Nanobody variants against the DUF1273 domain-containing protein from Anaeromassilibacillus

Target sequence: MRAGQKGHYKNCCFMGHRDAPDGLYPLLRKEVERHILQCGVNRFFVGTYGNFDRMAASVLGEIKARYPHIRFYQMLAYPPEQEWMELPPGCERAVYPKKLARVPEKAAIPVLNRMVVDASDYVIAYVYRVSNGAYQTWKYARLREQRGLLCINNLAEF

Starting nanobody, numbered sequentially rather than by an antibody scheme: EVQLVESGGGLVQAGESLRLSCAASGSTDLILATGWYRQPPGKQREGVAAILIGDRLNYAESVKGRFAISKANAKNTVYLQMNSLRPEDTAVYYCKVVRGRRRYWGQGTQVTVSS

Folding the sequences together gives this model.
Amino acid sequence: MRAGQKGHYKNCCFMGHRDAPDGLYPLLRKEVERHILQCGVNRFFVGTYGNFDRMAASVLGEIKARYPHIRFYQMLAYPPEQEWMELPPGCERAVYPKKLARVPEKAAIPVLNRMVVDASDYVIAYVYRVSNGAYQTWKYARLREQRGLLCINNLAEF
Amino acid sequence: EVQLVESGGGLVQAGESLRLSCAASGSTDLILATGWYRQPPGKQREGVAAILIGDRLNYAESVKGRFAISKANAKNTVYLQMNSLRPEDTAVYYCKVVRGRRRYWGQGTQVTVSS
């Protein structure tokens, strides 16, 4: 299969608590690399709203030097502030799905997260609490995994 | 709805310092960014400094090394420490809050730097 065919993406997204520790970086890099090499992942969707998302963007920027065929996108629940917009190094672009303008503001993050999960074949997660804001998206992703529609690797080992 | 109250402006000599404050009240969930903007006499409003999601700090090139933005979350207050002030820093300074899809502005506080 030649590089550049648009219909042959294997997608991975990230799901983690805002307080994910910096010490996760080496494990996260290892799992990203495994997904590239063993699962054929070539497109990643990263968030912007916590330390796990920040680490994921950093890992992808670093690892893209070794795997230049991968692409990653920063997913936004709200319109970017143009004057202060800073794209993570190596990121293709920031994406704000226009349909989010039509949902209530408090629902924008959960709706985006479900859209991203729906578009993904793989999830790399760091989720250890069931009572924080990531819980509902986690439940949704788990239901899709139970149906065979995606594969989750949770770095929190549950 | 967010209400913003700015303070700390005034008249100072070149080389002196001022500290601006912006106190936020009302609905403070979903804050994506808080920052300072300024409008020099006869010019368009321009960005000065901002605190973004994840406490990332951004500065306009013209103020790097001289100005410092910080926050006190317990007081819902953002500060702009302005050191080594120059006549070119003369402007009305505005606080701006980005909450979800909405933007809120303070009334502005005058900073005048004389030579």

All structures and binding effects here were computational predictions, with no experimental measurements behind them.

The swap A33F, in the nanobody's CDR1, improved the modelled interface. The alanine had made no consistent contact, whereas the phenylalanine lay against target E81 and W84, probably filling a gap beside the tryptophan with a flat, nonpolar ring. Nanobody R101 also gained a hydrogen bond to the backbone of target A101. This variant became the parent sequence.

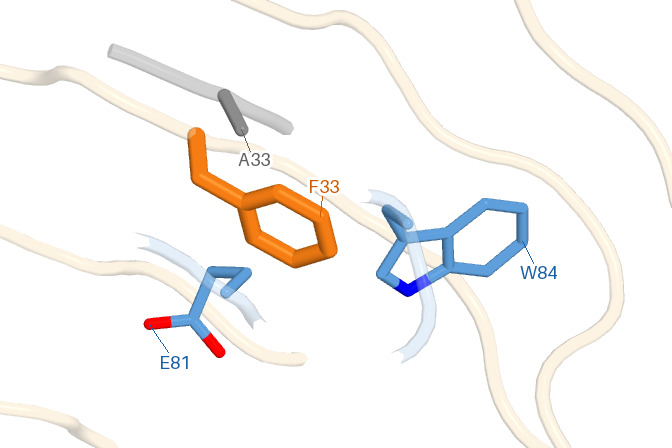
A33F beside target E81 and W84, with the old side chain in gray, the new one in orange and target residues in blue. Dashes in these pictures mark polar contacts in a single prediction; the text goes by what most predictions agree on, which may be fewer bonds.

With R101V in CDR3, the modelled interface deteriorated sharply. The arginine had rested on target P79 and A101, hydrogen-bonded to the backbone of target L100, A101 and V103, and bonded through its own backbone to target E105. The valine variant could not be placed reliably on the target, presumably because a short, nonpolar side chain could not replace the arginine's reach and hydrogen-bond donors.

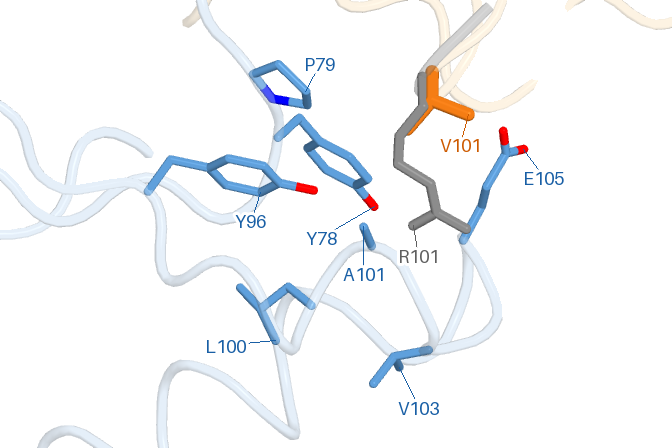
R101V with target Y78, P79, Y96, L100, A101, V103 and E105.

V98Y, also in CDR3, caused a large deterioration of the modelled interface. The valine had sat against target E81, and with tyrosine there the prediction gave no dependable binding arrangement. There may have been too little room for a ring so close to that target loop.

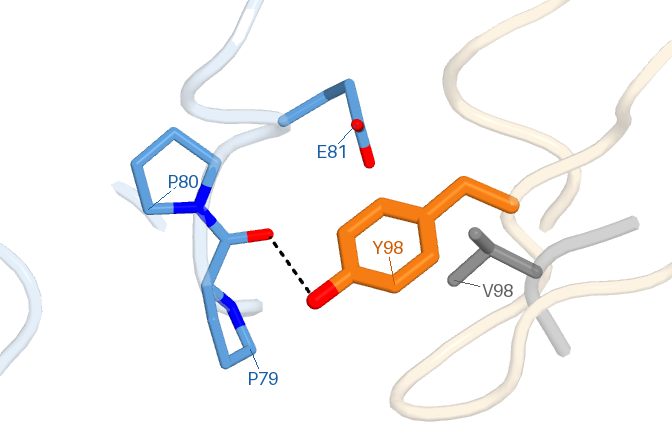
V98Y with target P79, P80 and E81.

The modelled interface deteriorated when L52F was made in CDR2. Both side chains contacted target W84, so the ring found no new partner, while nanobody R101 lost its bond to the backbone of target A101. The extra bulk may have shifted the nanobody, though the local contacts did not explain the result.

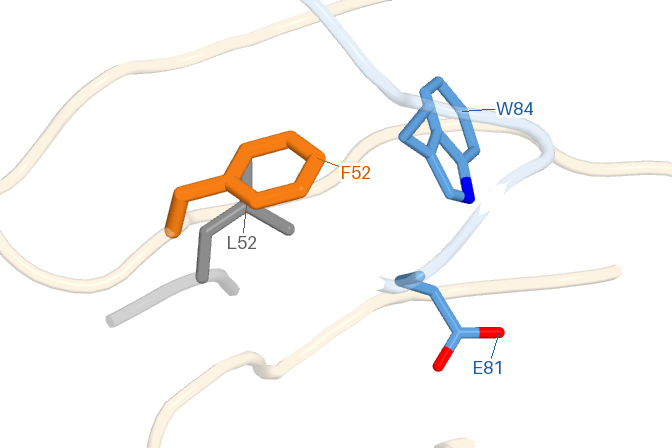
L52F with target E81 and W84.

Pairing the CDR3 swaps G100K and R103K made the modelled interface deteriorate. Nanobody K100 pressed against target Y78 and E105, which the glycine had only grazed, and K103 kept the salt bridge to target E81. Nanobody L30, L32 and I53 picked up contacts with target I109, Y49 and T48, respectively. However, L30 left target E105 and K106, and nanobody D29 lost its salt bridge to K106. Neither swap could be blamed individually.

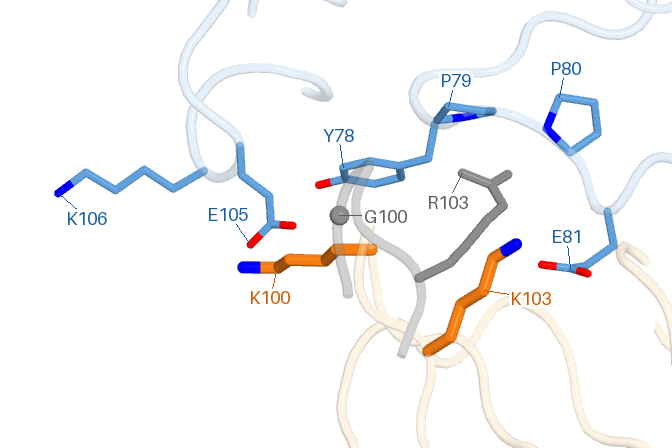
G100K and R103K with target Y78, P79, P80, E81, E105 and K106.

L32I and F33R together in CDR1 brought a severe deterioration of the modelled interface. The leucine had contacted target Y78 and the phenylalanine target E81 and W84, but this variant had no trustworthy placement. Losing the ring beside W84 was a plausible cause, although the branching of isoleucine close to the backbone could also have disturbed the loop.

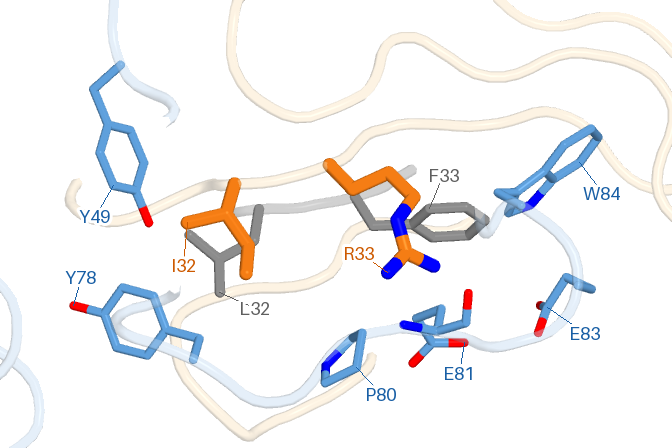
L32I and F33R with target Y49, Y78, P80, E81, E83 and W84.

Combining L32H in CDR1 with G100M in CDR3 improved the modelled interface. The histidine kept the contact with target Y78, and the methionine extended across target Y78, E105 and K106, where glycine had offered little. Nanobody R102 gained a salt bridge to target E105, and nanobody I53 met target T48.

Nanobody D29 and L30 lost the same contacts as in the G100K/R103K variant, so those losses alone were unlikely to explain that earlier result. An uncharged, flexible methionine may have suited the surface next to target K106 better than lysine, but its effect was not separated from the histidine's. Both swaps entered the parent sequence.

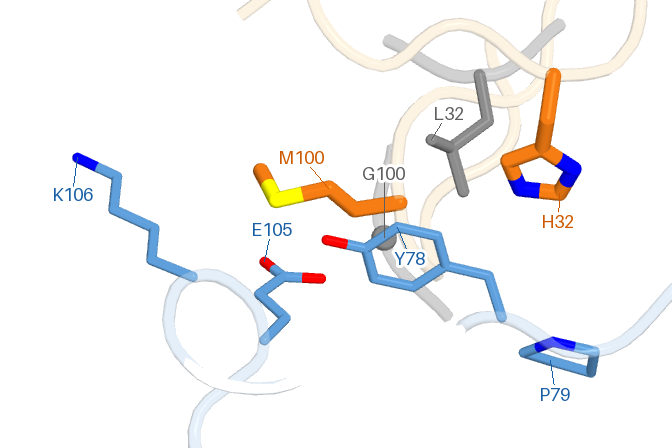
L32H and G100M with target Y78, P79, E105 and K106.

L57I in CDR2 left the modelled interface essentially unchanged. Leucine and isoleucine each only brushed target E86, consistent with a position at the edge of the site. The parent sequence kept its leucine.

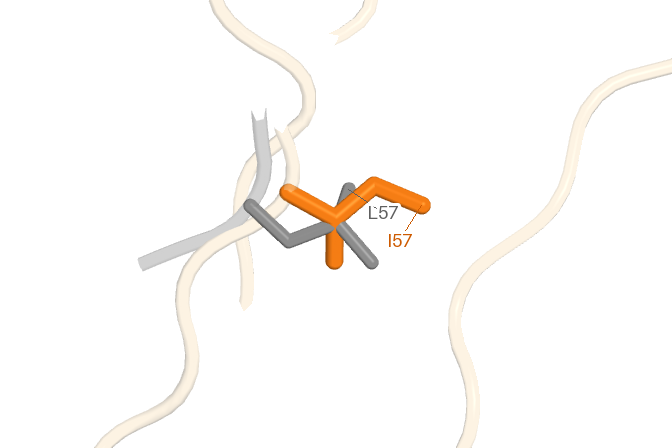
L57I, with no target residue close enough to be drawn.

The modelled interface deteriorated with the CDR1 pair L30F and F33Y. Nanobody F30 settled on target I109, which the leucine had hardly reached, and Y33 retained the contacts with target E81 and W84. Nanobody R101 gained a salt bridge to target E105, but framework residue Y37 lost both its hydrogen bond and its packing with target W84. The added hydroxyl might have crowded that area, though L30F could also have been responsible.

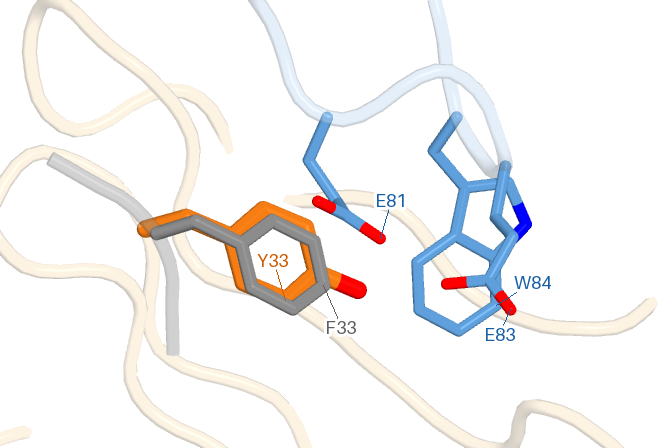
F33Y with target E81, E83 and W84.

I53P and G54L, neighbouring swaps in CDR2, improved the modelled interface. The proline preserved the contact with target T48. Where glycine had only skimmed target R54, nanobody L54 nestled against target T48, D53 and R54 and formed a backbone-to-backbone hydrogen bond with T48. The leucine probably covered the nonpolar parts of these side chains, and proline may have stiffened the loop. Although nanobody Y37 stopped packing against target W84, the pair improved on the parent sequence and was carried forward.

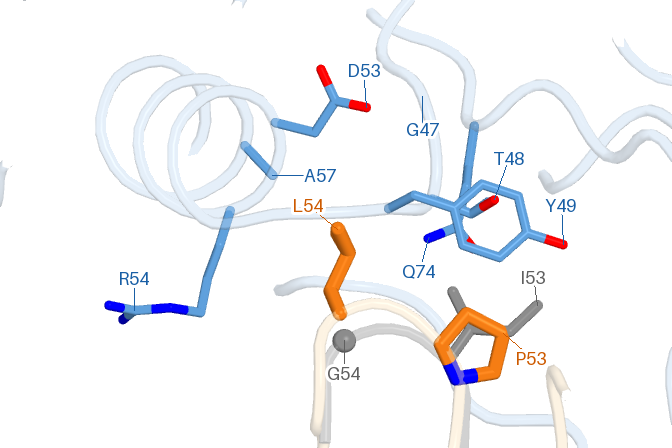
I53P and G54L with target G47, T48, Y49, D53, R54, A57 and Q74.

Making L54F and R56T in CDR2 led the modelled interface to deteriorate. The phenylalanine reached as far as target A57 but lacked the backbone bond to target T48, and nanobody P53 lost touch with T48 too. The threonine scarcely reached target E86, giving up the arginine's salt bridge there and its contacts with target L87 and P88. Either set of losses could have accounted for the result.

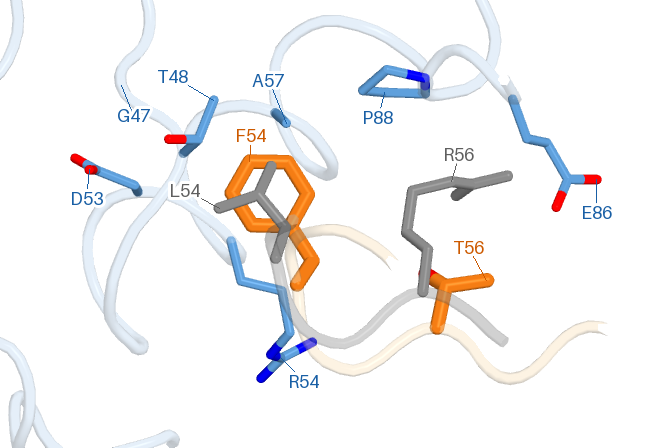
L54F and R56T with target G47, T48, D53, R54, A57, E86 and P88.

With L54Q alone, the modelled interface deteriorated. The glutamine kept the backbone bond to target T48 and the contacts with target T48 and R54, and added a hydrogen bond to the backbone of target G47. Nanobody Y37 also regained its packing against target W84. The leucine's contact with target D53 disappeared, however, suggesting that a snug nonpolar fit was worth more here than an added polar bond.

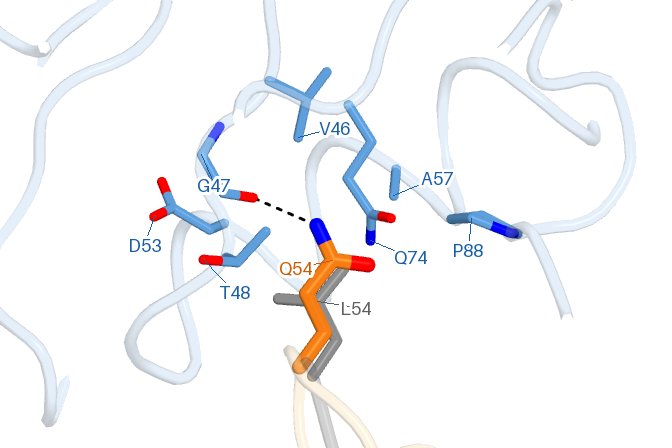
L54Q with target V46, G47, T48, D53, A57, Q74 and P88.

The modelled interface improved with N58T in CDR2 and V98A in CDR3. Like the asparagine, the threonine contacted target W84 and hydrogen-bonded to target E86, while the alanine largely withdrew from target E81. The gains appeared elsewhere: nanobody Y37 met target E83, and nanobody R101 lay against target A101 and formed a salt bridge with target E105. A smaller residue at nanobody position 98 may have let CDR3 settle, in keeping with the V98Y result, but neither swap was tested alone. Both joined the parent sequence.

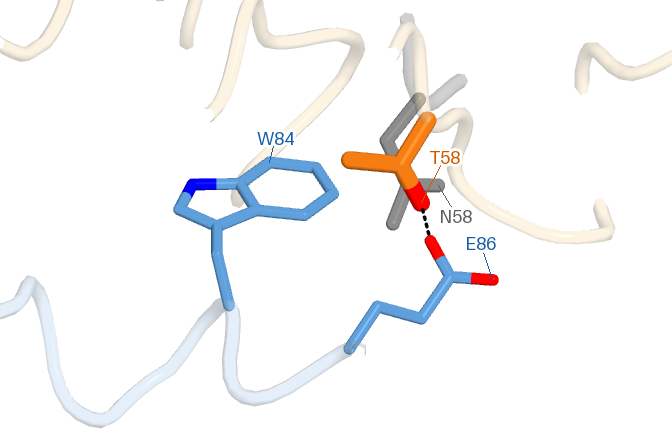
N58T with target W84 and E86.

H32L and L54G, which restored starting residues in CDR1 and CDR2, made the modelled interface deteriorate greatly. Nanobody L32 contacted target Y49 as well as Y78, but the glycine made only glancing contact with target T48 and R54, and the backbone bond was gone. Nanobody R56 also left target P88, and nanobody R101 lost its packing on target A101 and its salt bridge to target E105. The weakened hold of CDR2 probably contributed.

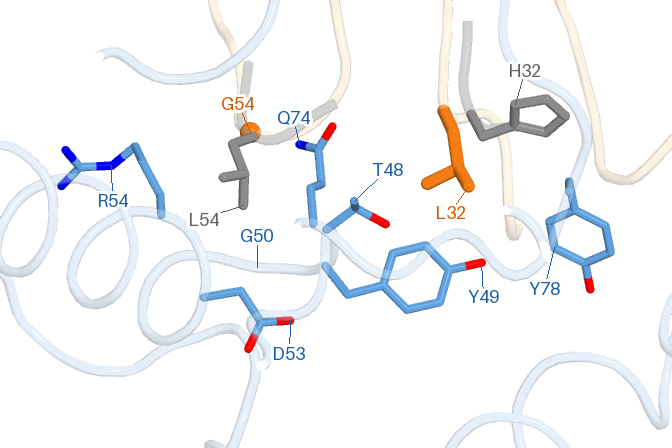
H32L and L54G with target T48, Y49, G50, D53, R54, Q74 and Y78.

A large deterioration of the modelled interface followed F33Q in CDR1 with L54Q in CDR2. Nanobody Q33 kept the contact with target E81 but lost target W84. Nanobody Q54 hydrogen-bonded to target Q74 and the backbone of target G47 and D53, but no longer packed against D53 or made the backbone bond to target T48. L54Q alone had cost less, albeit in an earlier parent sequence, which suggested that removing the ring at position 33 added to the damage.

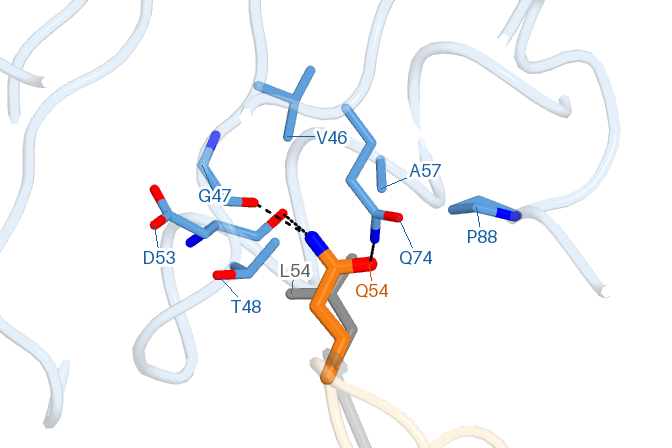
L54Q with target V46, G47, T48, D53, A57, Q74 and P88.

Under L54G in CDR2 and M100G in CDR3, the modelled interface deteriorated. Nanobody G54 kept the backbone bond to target T48 but none of the leucine's packing, and G100 only grazed target Y78, P79 and E105. Nanobody R102 lost its salt bridge to target E105, although nanobody L30 regained contact there. The drop was smaller than with H32L and L54G, hinting that the histidine mattered more than its contacts showed.

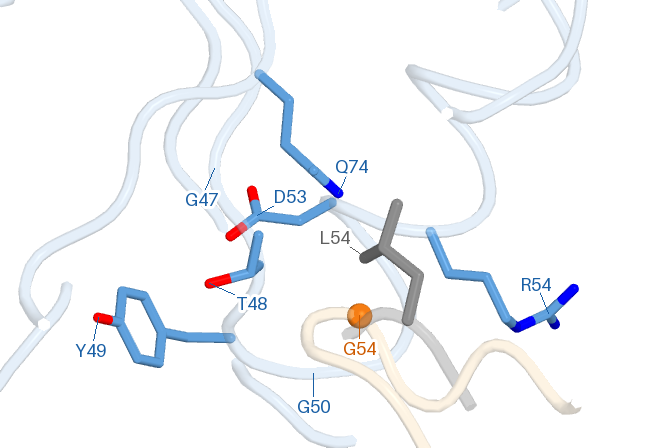
L54G with target G47, T48, Y49, G50, D53, R54 and Q74.

The best design carried L32H, A33F, I53P, G54L, N58T, V98A and G100M. Its modelled interface was greatly improved over the start and was predicted with confidence.

Final nanobody: EVQLVESGGGLVQAGESLRLSCAASGSTDLIHFTGWYRQPPGKQREGVAAILPLDRLTYAESVKGRFAISKANAKNTVYLQMNSLRPEDTAVYYCKVARMRRRYWGQGTQVTVSS

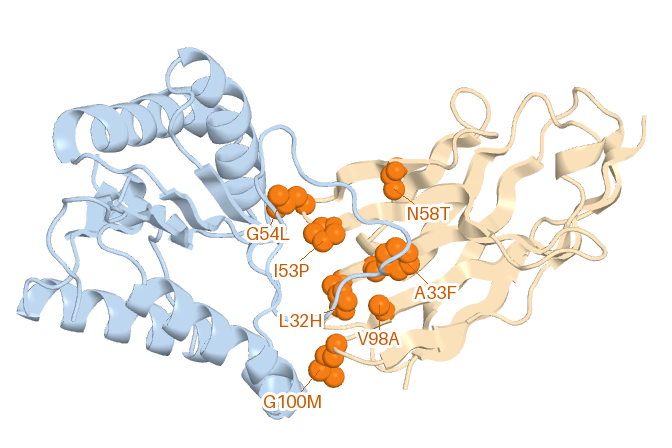
The final complex, with the target in pale blue, the nanobody in pale orange and side chains that differ from the start as orange spheres.

Overall, the predictions favored surrounding target W84 with nanobody F33, A50, L52 and T58, with Y37 supplying hydrogen bonds. They favored positive side chains facing the target's glutamates: nanobody K96 and R103 at E81, and R101 and R102 at E105. Arginine at 101, which also bonded to the target backbone, appeared especially important. In CDR2, leucine at 54 was preferred against target T48, D53 and R54, flanked by P53 and a long R56 reaching target L87 and P88. Nanobody H32 and M100, adopted together, covered target Y78.

The predictions argued against valine at nanobody position 101, a ring at 52 or 98, and glutamine at 54. Variants that replaced F33 with a more polar residue or put glycine back at 54 also fared worse, though always alongside another swap. Added hydrogen bonds did not reliably make up for lost nonpolar packing.